Target, an ATPase from Sphingomonadales: MRCILPALVMAAAPAAADVKVSDTGFVVENKAIVSAAPDTVWAALVAPARYWNPDHSYSGKAENFTLDAKAGGCFCEALPGGGSVEHMRVVFAVPGSTLRLVGGLGPLQSEGVAATLTWTLKLASGGTEITQTYVVGGHMRVDVPATAPVVGQVLNEQLTRLAALFSRD

Starting binder: MSKFIKNILKQIKEKGLGYEEFKELIKKKDEEAIEKAIRIILKLLKGENDDFYIFNYRFFKKEILEVRE

The two are predicted to dock like this:
């Protein structure tokens, strides 16, 4: 007698944000596990219009985001009237594995920062482990201890929105 | 209450930046109250430059408007 229950494919909840502040800057680390394979996750990761919250944009519209996933490529936003923003620039891309970008996103662009965002995709039991790490150093006029948790929450939200693309397939 | 607003409230209280005033502003939610609440957040973060304000305005306003209590 065999009773085969359908396997429920579930995205794991994103892990809590990890924010560490130092005298020289801060580090954010966020993680999530999703049921999709790394190549499927990669295709969504490099299409930020699908998941990036438009409330964290200059234009207010997610469709104005583009990402050219190769070294020197832009994570950019088109603005009304022909303007543009480089949120970050790609410095390393291995499809299905690692995307690394440099830049201040939006709120840190006017600061004297060196900041690196790395996404890694690792095969995990039941899908892919996504790690999102943002390392920020340099001179900032903002209050770093107060601001770092906010940056961490915003970045965690984008990871959560990315992961949510796979919770219903 | 969102994780953002909880974190902001905690920090405003710790730094003595008008915790009771901020709580009243996020309940009141008219345009003047939202603007004043956002100015307190910007003071907390020392993020008073134009790019920081413009980039985060929609997010801050949305978070304030969604406070329930």
């Amino acid at each position: 007698m065999r009773c085969i229950l359908p396997a429920l494919v579930m995205a794991a909840a994103p892990a809590a944000a990890d924010v560490k502040v130092s005298d020289t800057g801060f580090v954010v680390e966020n993680k999530a596990i999703v049921s999709a394979a790394p190549d499927t996750v990669w295709a969504a990761l490099v299409a930020p219009a699908r998941y990036w919250n438009p409330d964290h944009s200059y234009s207010g519209k997610a469709e104005n985001f583009t990402l050219d996933a190769k070294a020197g490529g832009c994570f950019c936003e088109a603005l009304p009237g022909g303007g543009s923003v480089e949120h970050m620039r790609v410095v390393f891309a291995v499809p299905g594995s690692t995307l690394r970008l440099v830049g201040g996103l939006g709120p840190l662009q006017s600061e004297g920062v060196a900041a690196t965002l790395t996404w890694t995709l690792k095969l995990a039991s039941g899908g892919t482990e996504i790690t999102q790490t943002y390392v920020v150093g340099g001179h900032m006029r903002v209050d770093v201890p107060a601001t770092a948790p906010v940056v961490g929450q915003v970045l965690n939200e984008q990871l959560t929105r990315l992961a949510a693309l796979f919770s219903r397939d | 209450m969102s994780k953002f607003i909880k974190n902001i409230l905690k920090q405003i209280k710790e730094k003595g930046l008008g915790y009771e005033e901020f709580k009243e502003l996020i309940k009141k939610k008219d345009e003047e109250a939202i603007e004043k609440a956002i100015r307190i957040i910007l003071k907390l973060l020392k993020g008073e430059n134009d790019d920081f304000y413009i980039f985060n305005y929609r997010f801050f306003k949305k978070e304030i408007l969604e406070v329930r209590e």

All structures and binding outcomes here come from computation, not measurement.

## Trial 1

F4A+K62D is predicted to make the binder bind far worse, with no reliable placement on the target. In the parent, F4 of helix 1 rests against target V150 and Q153, and K62 of helix 4 forms a salt bridge with target D55. Lost nonpolar bulk, charge repulsion or both could be responsible.

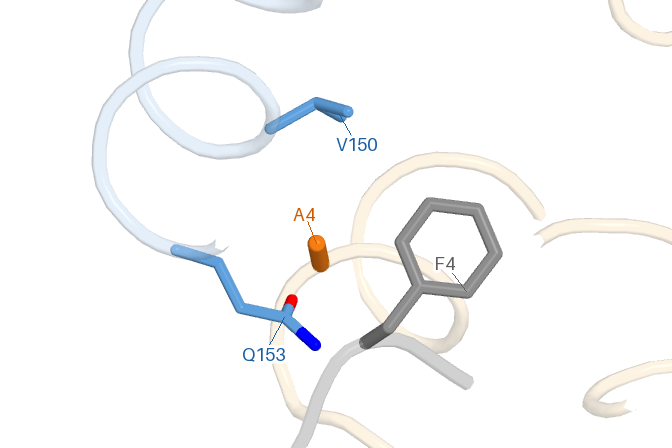
F4A beside target V150 and Q153, with the old side chain gray, the new one orange and target residues blue. Here and below, any dashes link polar atoms that lie close in one sampled model; the text counts only contacts that most of the models share.

## Trial 2

The R58H+F59L mutant should bind less avidly than the parent, and its placement is uncertain. In helix 4, R58 contacts target D55 and G60 and hydrogen-bonds to the target Y58 backbone, while F59 lies against target H56. Both replacements have less reach, but their effects cannot be separated.

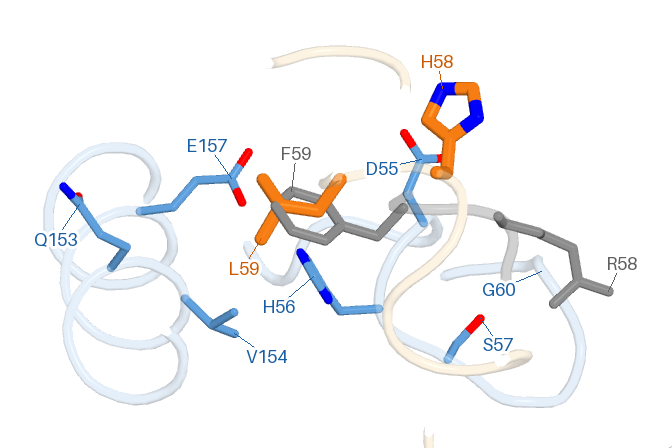
R58H+F59L near target D55, H56 and G60.

## Trial 3

For L45E+F55Q, predicted binding strength shrinks sharply, and no dependable complex emerges. L45 of helix 3 contacts target A146 and makes a backbone hydrogen bond with target D143. F55 of helix 4 sits among target H56, S57, Y58, H87, G106 and P107. Polar replacements probably suit these nonpolar contacts poorly.

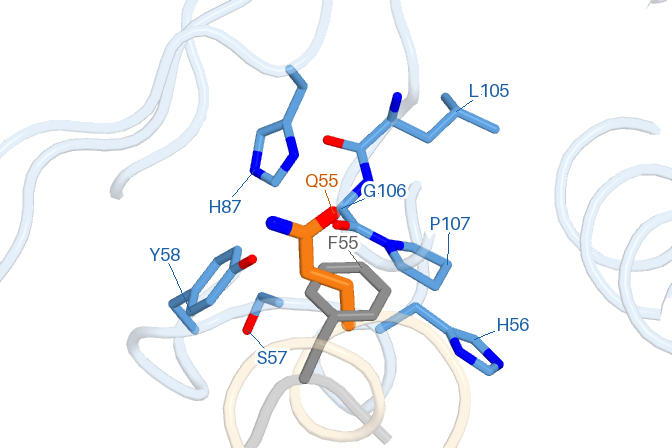
F55Q, overlaid on the parent's pose, among target H56, Y58, H87 and P107.

## Trial 4

For K3Y, the computed result is approximate parity with the parent. K3 of helix 1 only grazes target A17 and Q153, and tyrosine merely brushes Q153. The position seems too peripheral for a ring to help.

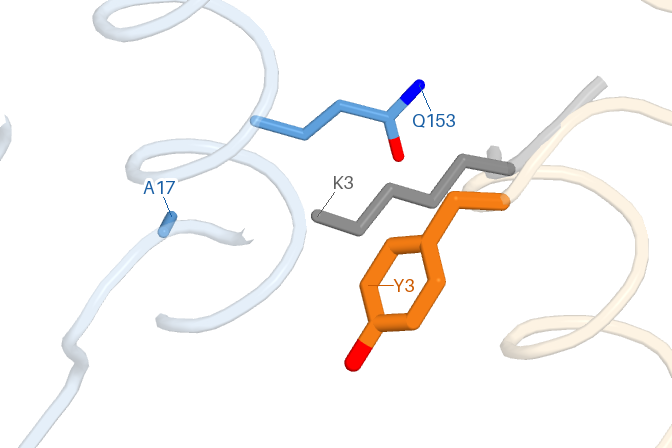
K3Y near target A17 and Q153.

## Trial 5

F52Y+I54L+F59K, all in helix 4, leaves predicted binding about the same. Y52 retains the contacts of F52 with target P107 and V142, adding hydrogen bonds to target E111 and the P107 backbone. L54, like I54, leans on target Y58. K59 stays against target H56, reaches D55 and forms a salt bridge with target E157. The added polar bonds bring no net gain, perhaps because they replace bonds to water.

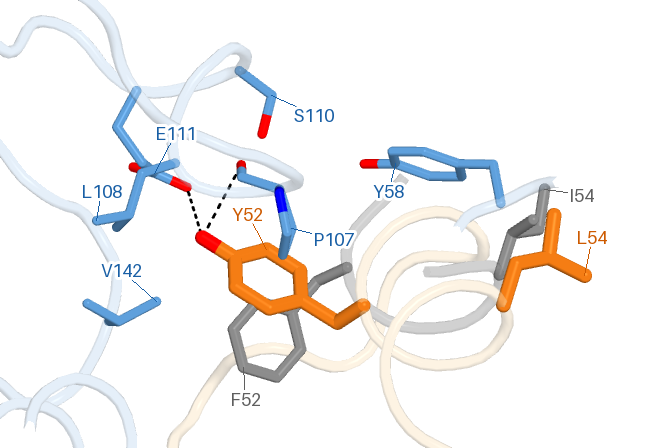
F52Y+I54L near target Y58, P107, E111 and V142.

## Trial 6

The Q11A+R58K mutant should bind far less avidly than the parent, and cannot be placed with confidence. Alanine trims the helix 1 side chain that touches target A146. Lysine keeps the charge of R58 but may not reproduce its hydrogen bond to the target Y58 backbone. Either change could account for the loss.

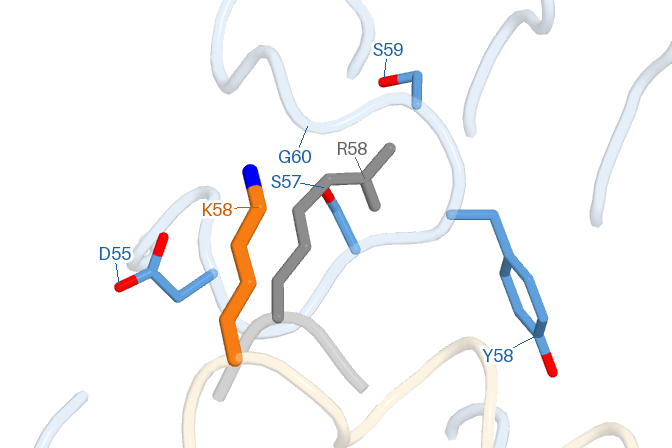
R58K near target D55, Y58 and G60.

## Trial 7

For K46N+F55Y, predicted binding strength persists. In the loop after helix 3, N46 keeps the contact of K46 with target V142, loses D143 and hydrogen-bonds to the target R141 backbone. Y55 retains the phenylalanine's neighbors and adds hydrogen bonds to the backbone of target H56 and S57, while binder F4 loses target Q153. Preserving the ring at 55 plausibly preserves the fit.

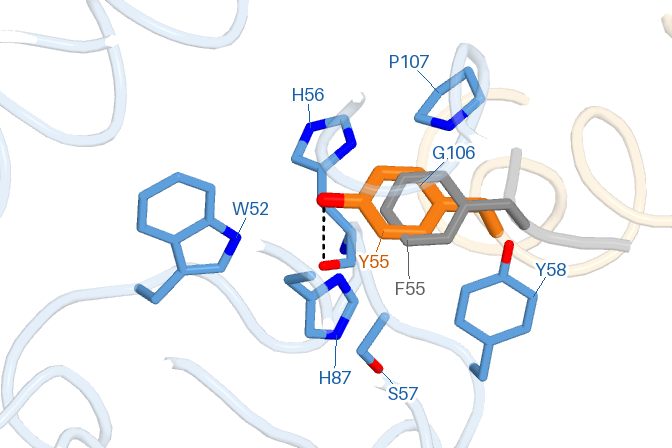
F55Y among target H56, S57, Y58, H87 and P107.

## Trial 8

For F4E+F59M, the computed result is a large loss relative to the parent, with an unresolved binding arrangement. The mutations remove the rings lying against target V150 and Q153 (F4) and target H56 (F59). Since position 59 accepts lysine in trial 5, a charge beside nonpolar V150 is the likelier cause, though it is not tested alone.

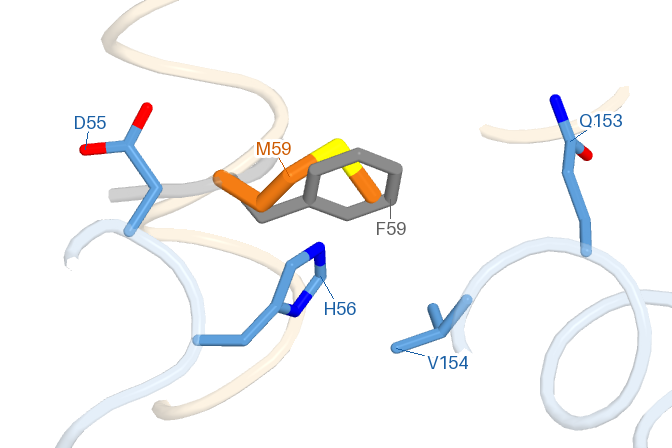
F59M near target H56, Q153 and V154.

## Trial 9

F52H makes no appreciable difference to predicted binding. Histidine stays against target P107 and hydrogen-bonds to its backbone but loses V142. Binder N49 also loses its hydrogen bond to target S110, and binder F55 its contact with target H87. A ring against the proline may be sufficient here.

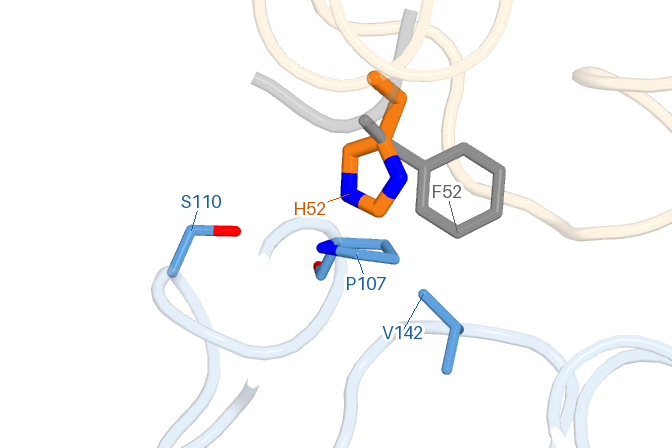
F52H near target P107, S110 and V142.

## Trial 10

The F55W mutant should bind more avidly than the parent. Tryptophan keeps the phenylalanine's contacts, extends to target W52 and V154, and gains a hydrogen bond to target H87 and a backbone bond with target S57. The larger indole, with its NH donor, probably fills this partly polar pocket better. F55W is carried forward.

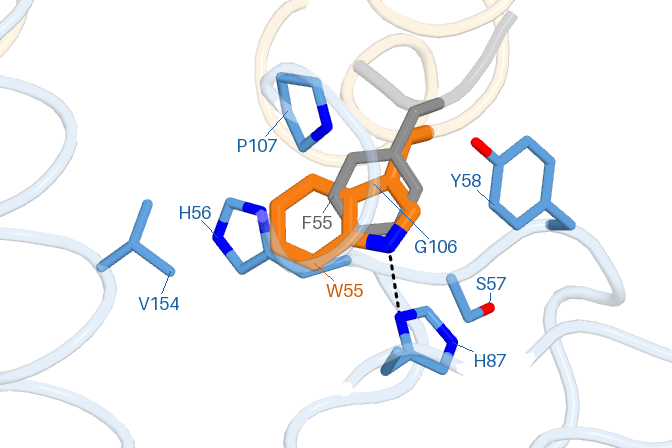
F55W among target H56, S57, Y58, H87, P107 and V154.

## Trial 11

For F4L+L45M+R58S, predicted binding strength grows. L4 adds target P149 to the V150 and Q153 contacts of F4. M45 keeps target D143 and A146 and reaches T147 and V150, while S58 retains target D55 but gives up G60. Elsewhere, binder Q11 gains hydrogen bonds to the backbone of target P145 and A146, and binder W55 loses target V154 and the S57 backbone bond.

Closer nonpolar packing along the target helix bearing V150 may explain the gain, although no mutation is isolated. Arginine is evidently dispensable at 58 in this setting. All three mutations are carried forward.

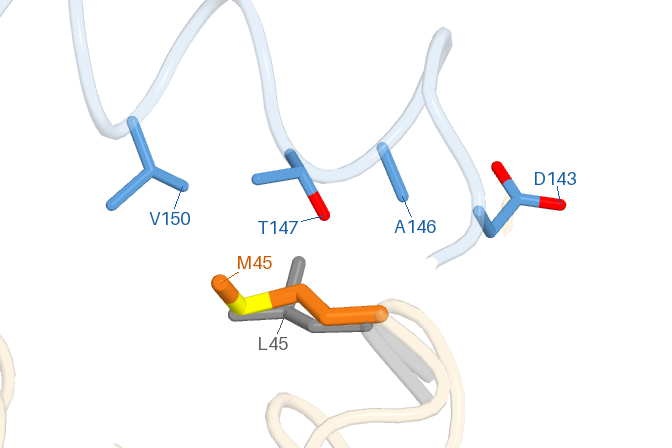
L45M near target D143, A146, T147 and V150.

## Trial 12

For I54K+N56F, in helix 4, the computed result is a gain over the parent. N56 only skims target H56, P107 and V150, whereas F56 settles against P107 and V150. K54 largely gives up the contact of I54 with target Y58, and binder D51 loses target Y58 and P107. Burial of the new ring is the probable, though unisolated, source of the gain. Both mutations are carried forward.

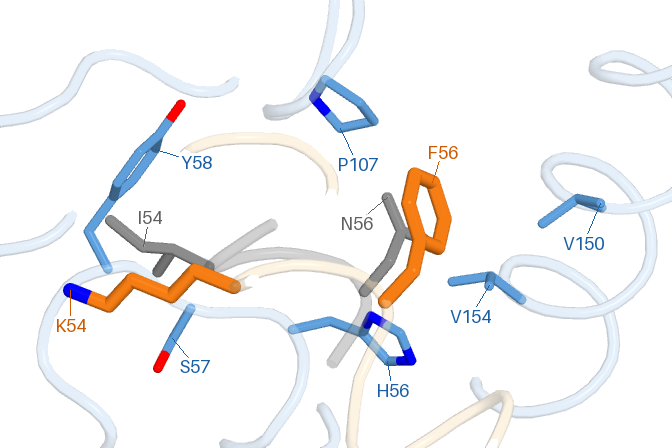
I54K+N56F near target Y58, P107 and V150.

## Trial 13

K46N+F52Q makes predicted binding far worse. K46 lies against target V142 and D143, but N46 makes only glancing contact with R141 and V142. Q52 hydrogen-bonds to the target P107 backbone yet loses the packing of F52 against P107 and V142. Because K46N is tolerated in trial 7, albeit in another background, suspicion falls on F52Q.

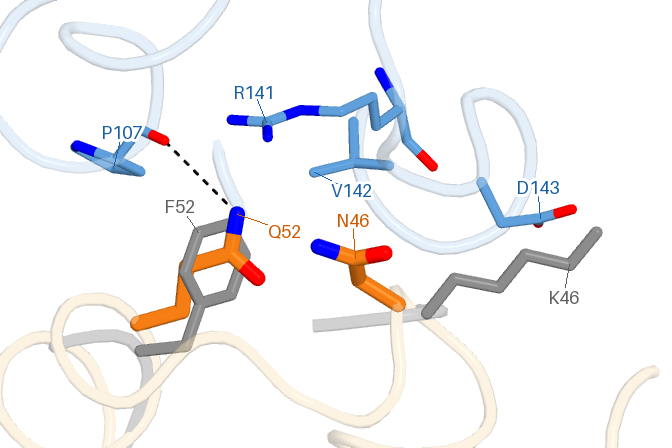
K46N+F52Q near target P107, R141, V142 and D143.

## Trial 14

The R39K+F52Q mutant should bind far less avidly than the parent, and no trustworthy placement is found. R39 of helix 3 has no persistent target contact and keeps its charge, so removing the ring from target P107 is again the likelier cause.

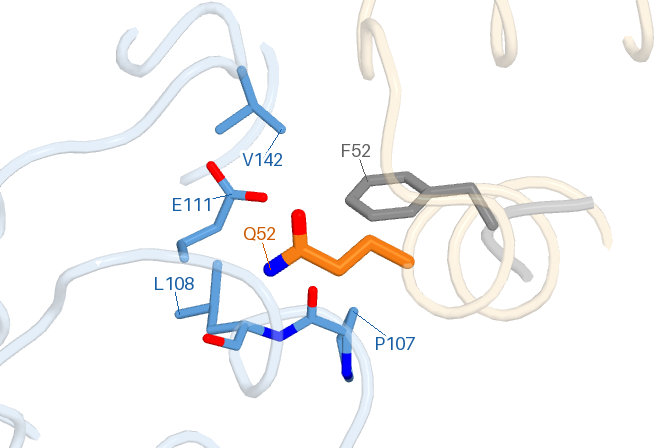
F52Q, overlaid on the parent's pose, near target P107 and V142.

## Trial 15

For K28E+F52Q+Y57K, predicted binding strength falls steeply. Binder positions 28 (helix 2) and 57 (helix 4) make no lasting target contact before or after, and binder K3 loses target A16. Q52 again trades packing for a hydrogen bond to the target P107 backbone. Tyrosine and histidine make that bond while still covering the proline, so the ring appears to be what matters, although F52Q is never tested alone.

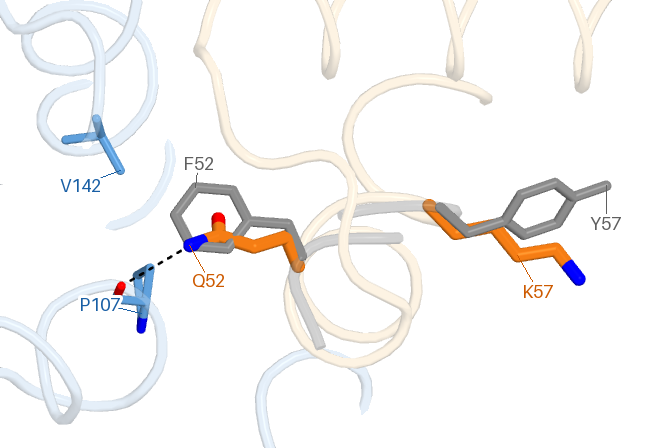
F52Q+Y57K with target P107 and V142.

## Trial 16

For S58Q+F59D+E63D, all in helix 4, the computed result is a large loss, with the binder's placement in doubt. In the parent, S58 touches target D55, F59 covers target H56, Q153 and V154, and E63 has no steady partner. Aspartate at 59 removes the ring and would bring negative charge near target D55 and E157, where lysine is tolerated. Repulsion is plausible, but the other mutations may contribute.

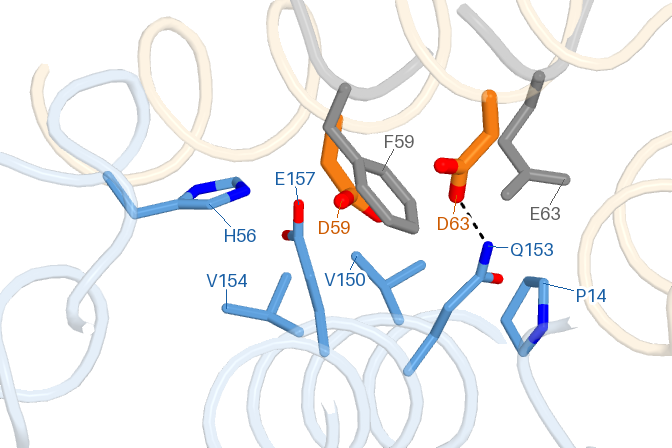
F59D+E63D near target H56, Q153, V154 and E157.

## Final design and target preferences

The best design, from trial 12, carries F4L+L45M+I54K+F55W+N56F+R58S. It has a confidently modelled interface and is predicted to bind far better than the starting binder.

Final binder: MSKLIKNILKQIKEKGLGYEEFKELIKKKDEEAIEKAIRIILKLMKGENDDFYKWFYSFFKKEILEVRE

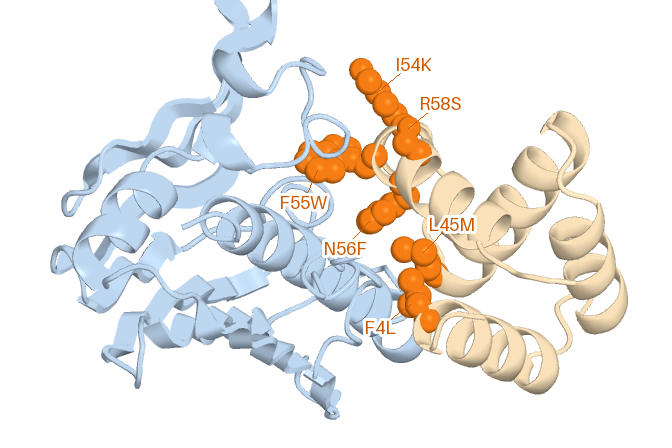
The final complex, with the target pale blue, the binder pale orange and side chains that differ from the start as orange spheres.

The predictions favor an aromatic face on binder helix 4. Tryptophan is preferred at 55, in the pocket lined by target H56, S57, Y58, H87, G106 and P107, and is the only gain traced to a single mutation. Position 52 appears to need a ring (F, Y or H) against target P107, and phenylalanine at 56 spans target P107 and V150. Binder L4 and M45 supply nonpolar cover along the target's A146–V150 stretch, supported by backbone hydrogen bonds from binder Q11 and M45 and a salt bridge between binder K15 and target D143. Binder positions 3, 54 and 58 accept some variation.

The predictions disfavor glutamine at binder 52 most consistently. On weaker evidence from combined mutations, they also disfavor alanine at 4 or 11, glutamine at 55, and acidic residues at 4, 45, 59 or 62. Extra hydrogen bonds without better packing bring no predicted gain.